# Designing a minibinder, replacement by replacement

Our target is the molybdopterin synthase sulfur carrier subunit from Bacillaceae.

Target sequence: MINVLLFAELREQAGVSSIEIDGHGKKLSQIINILKKNYPELIINSDTMLAVNEEYADEDRMVFKGDQVALIPPVSGG

Starting binder: RLEQLRRMVEELARATRAKGASDKDVELAEGYYDQVVAFAREGTPDAARRFREYLRDAEILLRIFRKALQ

Backbone model:
Amino acid sequence: MINVLLFAELREQAGVSSIEIDGHGKKLSQIINILKKNYPELIINSDTMLAVNEEYADEDRMVFKGDQVALIPPVSGG
Amino acid sequence: RLEQLRRMVEELARATRAKGASDKDVELAEGYYDQVVAFAREGTPDAARRFREYLRDAEILLRIFRKALQ
């Protein structure tokens, strides 16, 4: 399972602070697509910073069982 | 705890500038810090909950940026 941490307004939009996804061997882009389908309220766009295990990542990053993904939106409209 | 967060953001700004890294990281960290301060000043029960949540968010974000600067 992949654990996805929701920061700031994403947490409020989904109503939860984290989501577990069966995503071993998937790209972050695929994880994000699954999240958007299951939580259509989430606003995830190109301004949302992506991290894996507290390291900066991009949408092409592969994730594996036990990884923690963070979705970090800008807070002051930046 | 707010004073520590402010110092961490200021240290990030200095380190980022010294290494020629993107202003975008500093801007993101400052946004979270400003929001934490705003919730602390509001003082309502909902703001207190959001303060703790955003403080945790900010701490994680700063760890990410520190690793990136190593």

Every structure and binding effect here is predicted by computer, not measured in a laboratory.

## Leucine 28 to proline, arginine 50 to lysine, glutamate 53 to glutamine, arginine 63 to glutamate

On our binder's second helix, Leu28 rests against target Met49 and Pro74. On the third, Arg50 grazes target Glu12, while our Glu53 and Arg63 form salt bridges with target Arg11 and Glu54, respectively.

Replacing all four gives a predicted loss. Proline makes no steady contact, glutamine trades a salt bridge for a hydrogen bond, and our Glu63 faces a like charge. Lost packing and poorer charge pairing probably share the blame.

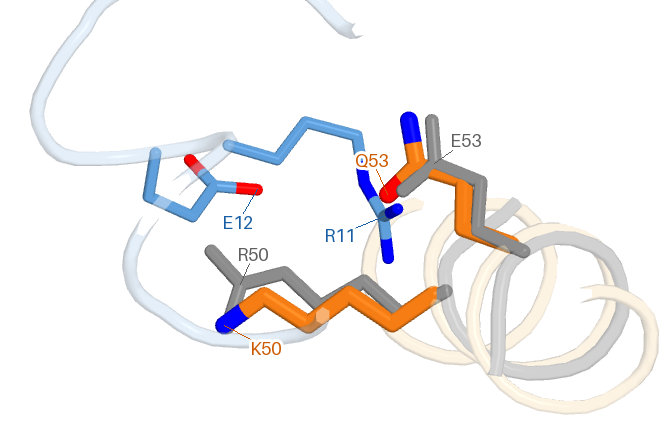
Glutamate 53 to glutamine and arginine 50 to lysine, old side chains gray and new orange, with target Arg11 and Glu12 in blue. These views use one predicted model apiece and draw its polar contacts as dashes; some don't hold up in repeat predictions, and the text doesn't count them.

## Leucine 28 to lysine, aspartate 57 to isoleucine, isoleucine 60 to leucine, arginine 63 to glutamate

Besides revisiting Leu28 and Arg63, this mutant changes two third-helix residues lying against target Phe7. Our Asp57 also bonds to the target's Ala8 backbone and Arg11.

The predicted loss is large. Leu60 reaches more target residues, but Lys28 disengages, Glu63 again meets a like charge, and Ile57 cannot make aspartate's polar bonds, which may be costly.

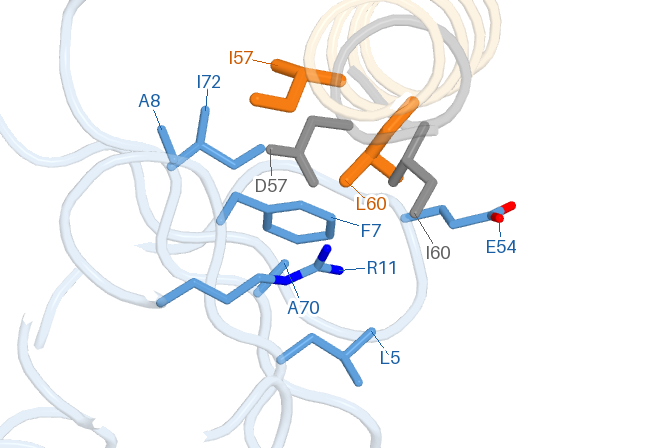
Isoleucine 60 to leucine and aspartate 57 to isoleucine, near target Phe7, Ala8 and Arg11.

## Isoleucine 64 to valine

Late in our third helix, Ile64 touches target Met49, Ala51 and Glu54. Shortening it leaves predicted binding about level. Valine settles against target Glu54 and Tyr56, so a smaller hydrophobic group seems sufficient.

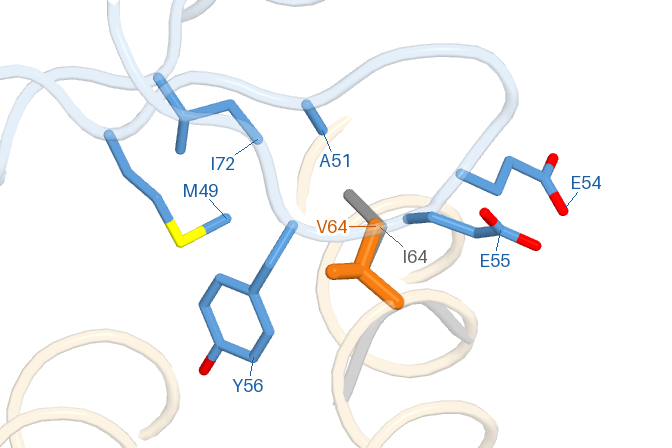
Isoleucine 64 to valine, near target Met49, Glu54 and Tyr56.

## Leucine 28 to arginine, arginine 50 to phenylalanine, tyrosine 54 to tryptophan, arginine 63 to isoleucine

Three familiar positions change alongside our Tyr54, which covers target Ala8 and Val75. The prediction hardly moves.

Arg28 keeps leucine's packing and hydrogen-bonds to the target backbone at Asp47, Ile72 and Pro73. Trp54 keeps tyrosine's partners, while Ile63 gives up a salt bridge. These effects may cancel.

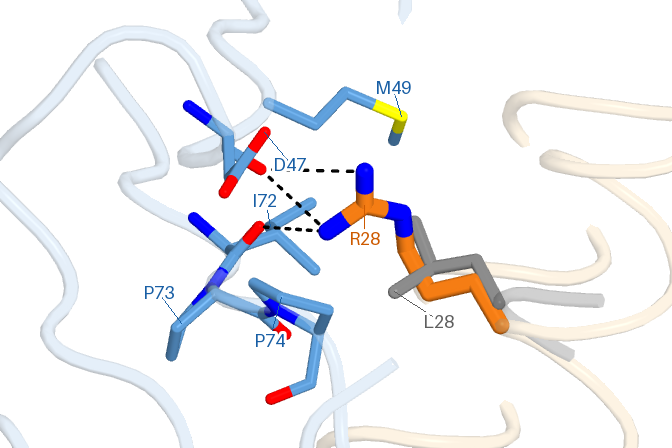
Leucine 28 to arginine, near target Asp47, Ile72 and Pro73.

## Arginine 50 to glutamine

Now Arg50, which only brushes target Glu12, changes alone. We see essentially no predicted change. Glutamine's contact is just as faint, suggesting that this position contributes little here.

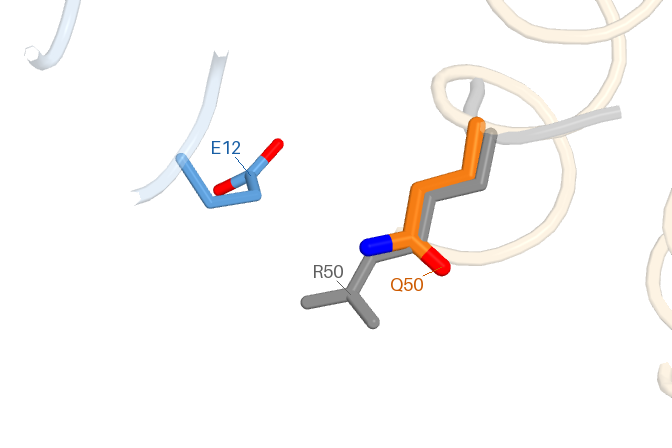
Arginine 50 to glutamine, beside target Glu12.

## Glutamate 53 to arginine, aspartate 57 to proline, leucine 61 to isoleucine, isoleucine 64 to valine

Both of these binder acids pair with target Arg11, and both hydrophobic residues touch target Met49. A large predicted loss follows, and the binder cannot be placed reliably. Plausibly, proline disrupts the third helix while arginine repels target Arg11.

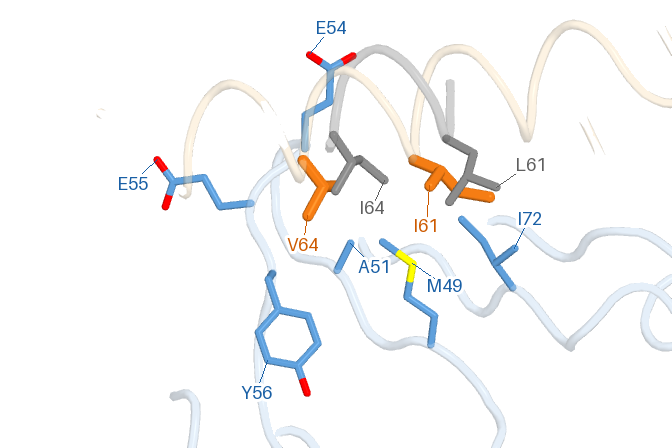
Isoleucine 64 to valine and leucine 61 to isoleucine, near target Met49 and Ile72.

## Tyrosine 32 to phenylalanine, glutamate 53 to tryptophan, tyrosine 54 to lysine, lysine 67 to tyrosine

From our second helix, Tyr32 nestles among target Phe7, Ala8, Ile72 and Val75 and hydrogen-bonds to the Pro73 backbone. Our Glu53 holds target Arg11, Tyr54 covers target Ala8 and Val75, and Lys67 is peripheral.

This mutant suffers a large predicted loss, with no dependable binding geometry. Removing a hydroxyl, a salt bridge or aromatic packing could each contribute.

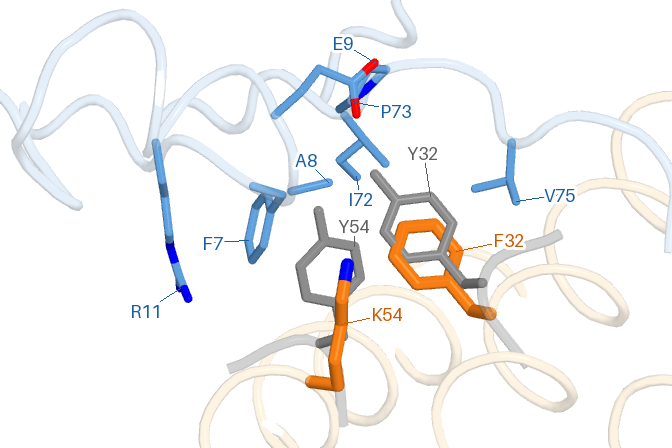
Tyrosine 32 to phenylalanine and tyrosine 54 to lysine, near target Ala8, Pro73 and Val75.

## Leucine 28 to phenylalanine, aspartate 34 to asparagine, glutamine 35 to alanine, phenylalanine 65 to glutamate

Our Leu28 and Phe65 both touch target Met49, Gln35 meets target Val75, and Asp34 has no regular partner. The result is a predicted gain, and this mutant succeeds the starting binder as the working design.

Phe28 spreads across target Met49, Ile72, Pro73 and Pro74, and Asn34 reaches target Gly77, while our Ala35 and Glu65 make only glancing contact. Broader packing might help, but we cannot credit any one replacement.

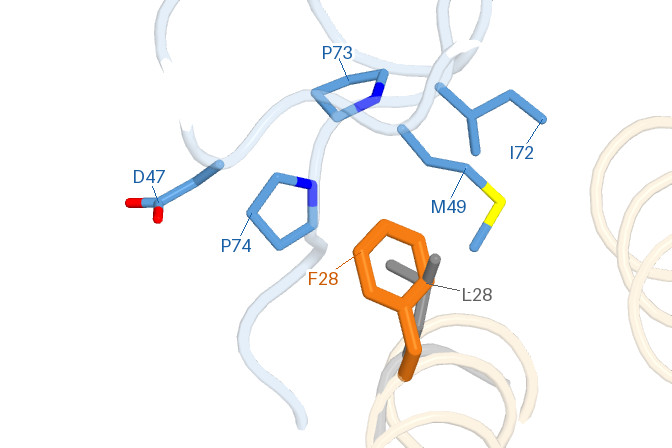
Leucine 28 to phenylalanine, near target Met49, Ile72, Pro73 and Pro74.

## Arginine 1 to methionine

Arg1 sits in the binder's opening loop, without lasting target contact. Here we get a predicted gain, and Met1 joins the working design. It has no steady partner either, so the contacts offer no explanation.

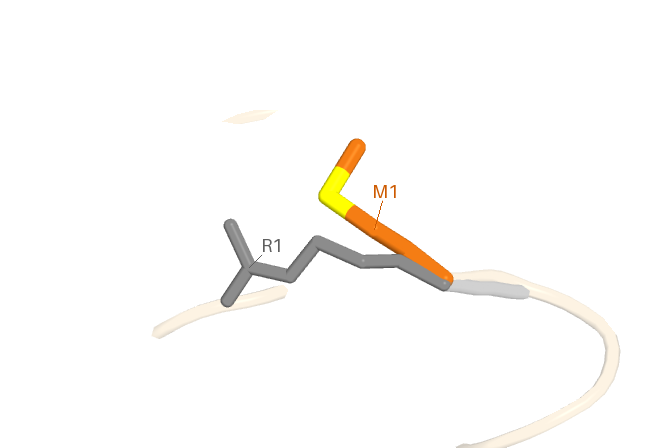
Arginine 1 to methionine, with no target residue close enough to draw.

## Glutamate 53 to phenylalanine, isoleucine 60 to leucine, leucine 61 to valine, glutamate 65 to arginine

Along our third helix, the first three residues meet target Arg11, Phe7 and Met49, respectively, and Glu65 skims target Met49 and Tyr56.

Together the replacements bring a large predicted loss. Arg65 hydrogen-bonds to target Tyr56 and Val61 turns to target Phe7, but salt bridges from our positions 53 and 50 to target Arg11 and Glu12 disappear, perhaps outweighing the new contacts.

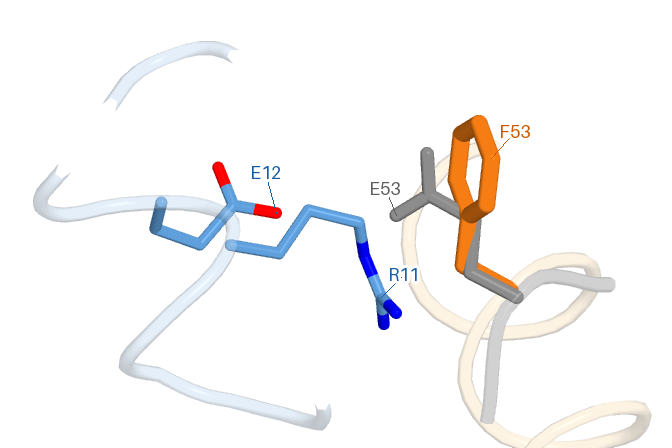
Glutamate 53 to phenylalanine, near target Arg11 and Glu12.

## Aspartate 46 to glutamate

Early in our third helix, Asp46 has no stable target partner. Lengthening it is predicted to be neutral. Glutamate approaches the like charge of target Glu12, apparently at little cost.

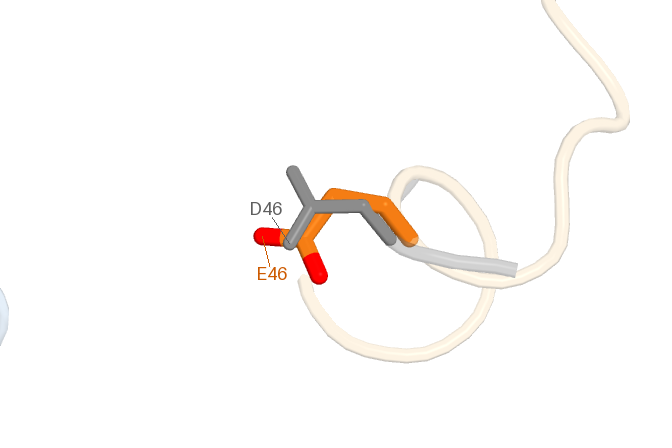
Aspartate 46 to glutamate, with no target residue drawn.

## Alanine 40 to glycine

Ala40, on our second helix, also lacks a steady target contact. Predicted binding stays much the same. Glycine adds no contact, and its flexibility seems tolerated.

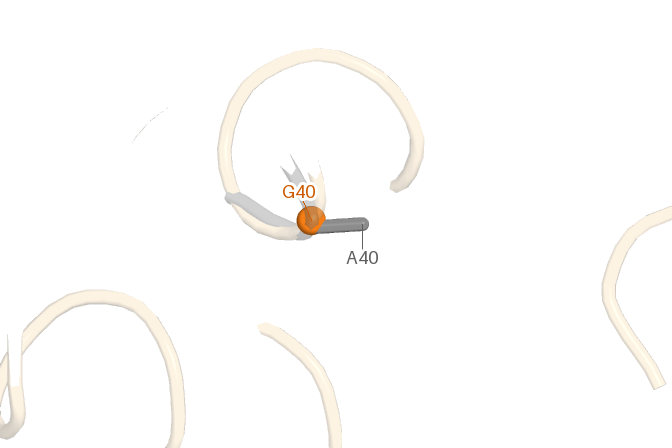
Alanine 40 to glycine, with no target residue in view.

## Phenylalanine 28 to leucine

Next, our ring on target Met49, Ile72, Pro73 and Pro74 reverts to the original leucine. The prediction is a near tie, and the working design keeps Phe28. Leucine retains all those partners except Pro73, so the ring alone probably does not explain the earlier gain.

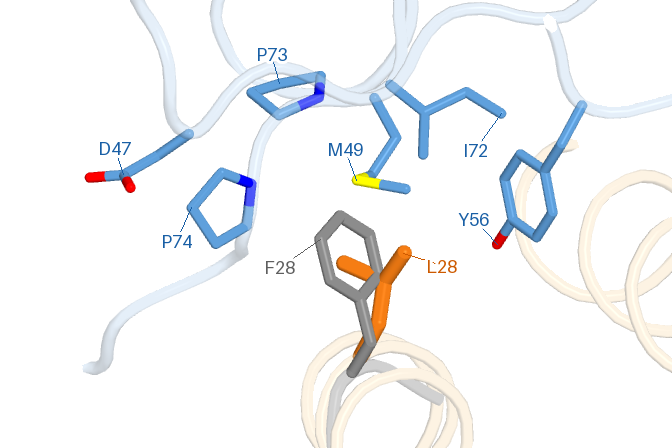
Phenylalanine 28 to leucine, near target Met49, Ile72 and Pro74.

## Phenylalanine 28 to serine, asparagine 34 to tyrosine, arginine 50 to lysine, glutamate 53 to lysine

The same ring changes along with Asn34, which touches target Gly77, and Glu53, which pairs with target Arg11. In the working design, Arg50 now forms salt bridges with target Glu9 and Glu12.

We find a large predicted loss. Tyr34 still reaches target Gly77, but serine leaves the hydrophobic patch mostly bare, and neither lysine preserves the salt bridges. Both deficits likely matter.

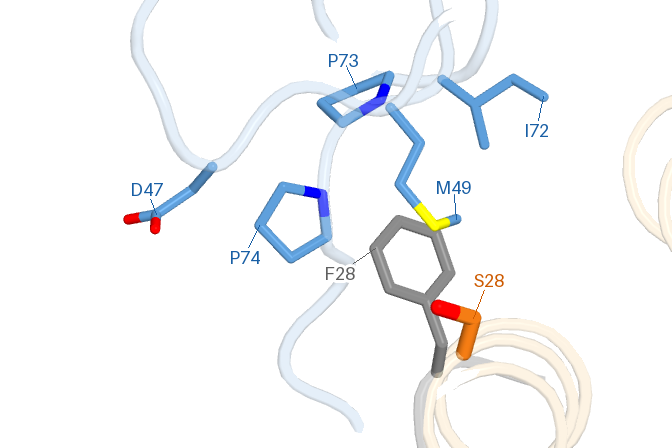
Phenylalanine 28 to serine, near target Met49 and Pro74.

## Phenylalanine 28 to methionine, glycine 31 to isoleucine, tyrosine 32 to isoleucine, arginine 50 to histidine

Our Phe28 and Tyr32 cover the surface around target Ile72, Gly31 grazes target Val75 through Gly77, and Arg50 holds target Glu9 and Glu12.

The outcome is a large predicted loss. The binder shifts, none of the three new second-helix residues holds a contact, and His50 scarcely reaches target Glu12. The shift may reflect lost aromatic packing or added bulk at position 31.

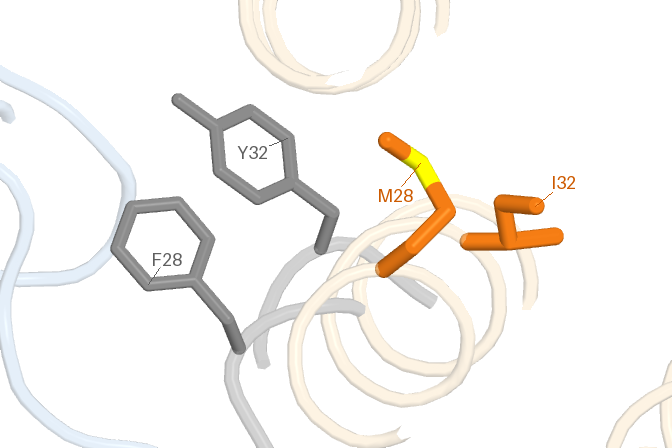
Tyrosine 32 to isoleucine and phenylalanine 28 to methionine, with the old binder overlaid on the new pose and no target residue drawn.

## Valine 26 to leucine, glycine 31 to arginine, tyrosine 32 to phenylalanine, isoleucine 60 to tryptophan

Our Val26 has no steady partner, Gly31 skirts the target's tail, Tyr32 bonds to target Pro73, and Ile60 leans on target Phe7.

This combination produces a large predicted loss and no trustworthy placement. Crowding or the missing hydroxyl could be responsible, though we have no contacts to check.

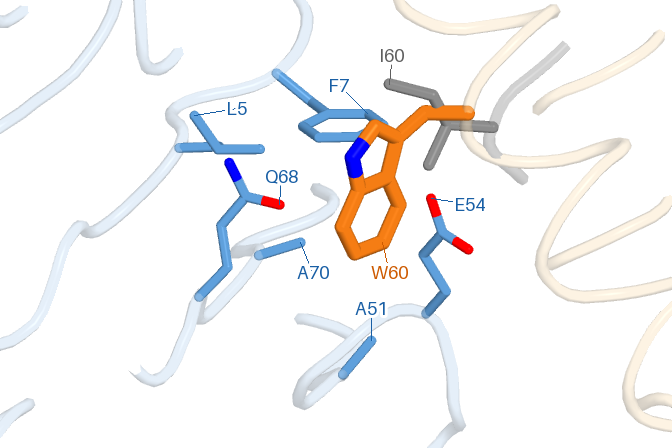
Isoleucine 60 to tryptophan, near target Leu5, Phe7 and Glu54.

## Aspartate 25 to threonine

On our second helix, Asp25 hydrogen-bonds to target Tyr56. This one replacement causes a large predicted loss. Threonine makes no lasting contact, yet the same bond vanishes harmlessly with phenylalanine 28 to leucine. Aspartate's charge or its effect on the helix may therefore matter too.

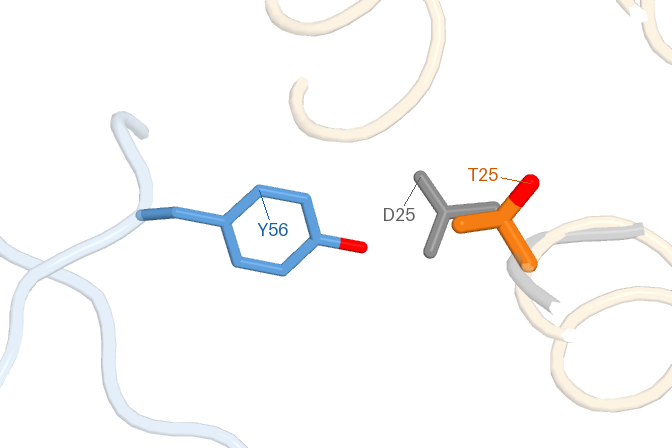
Aspartate 25 to threonine, beside target Tyr56.

## Isoleucine 64 to tyrosine

In the working design, Ile64 lies against target Glu54 and Tyr56. With tyrosine, the predicted loss is large. The ring adds target Ala51 and Ile72, but our Asp25, Tyr32 and Leu61 lose target Tyr56, Phe7 and Met49, respectively. Since valine is tolerated in the starting binder, excess bulk is a likely cause.

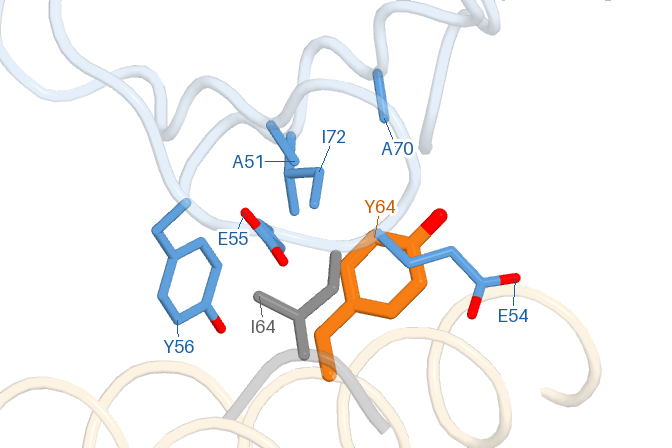
Isoleucine 64 to tyrosine, near target Ala51, Glu54, Tyr56 and Ile72.

## What this target wants

The best design carries arginine 1 to methionine, leucine 28 to phenylalanine, aspartate 34 to asparagine, glutamine 35 to alanine and phenylalanine 65 to glutamate. It shows a large predicted gain over the start, with a confidently modelled interface.

Final binder: MLEQLRRMVEELARATRAKGASDKDVEFAEGYYNAVVAFAREGTPDAARRFREYLRDAEILLRIERKALQ

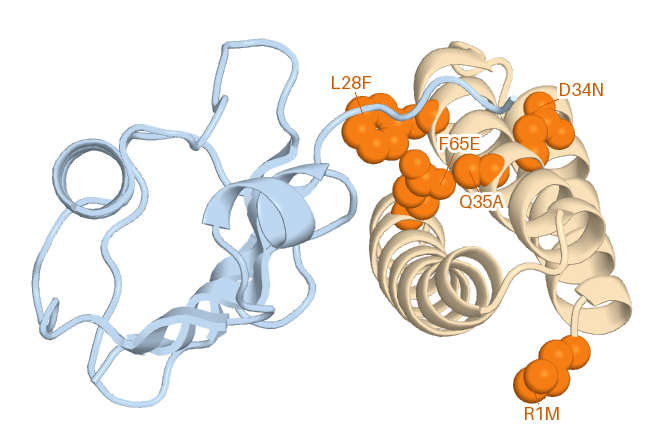
The final complex, target pale blue and binder pale orange, with side chains that differ from the start as orange spheres.

The predictions favor a hydrophobic center: phenylalanine or leucine at binder position 28, a tyrosine at 32 that reaches the target backbone, an aromatic ring at 54, and moderately sized aliphatic groups at 60, 61 and 64.

Around it, they favor matched polar partners: our Glu53 and Asp57 for target Arg11, our Arg49 and Arg50 for target Glu12, our Arg63 and Lys67 for target Glu54, and our Asp25 for target Tyr56. Binder Met1 is favored for reasons unknown.

They argue most directly against threonine at binder position 25 and tyrosine at 64. Less certainly, because those replacements come in groups, they discourage prolines in the interface helices, serine at 28, a negative charge at 63, and giving up Tyr32 or the acids facing target Arg11.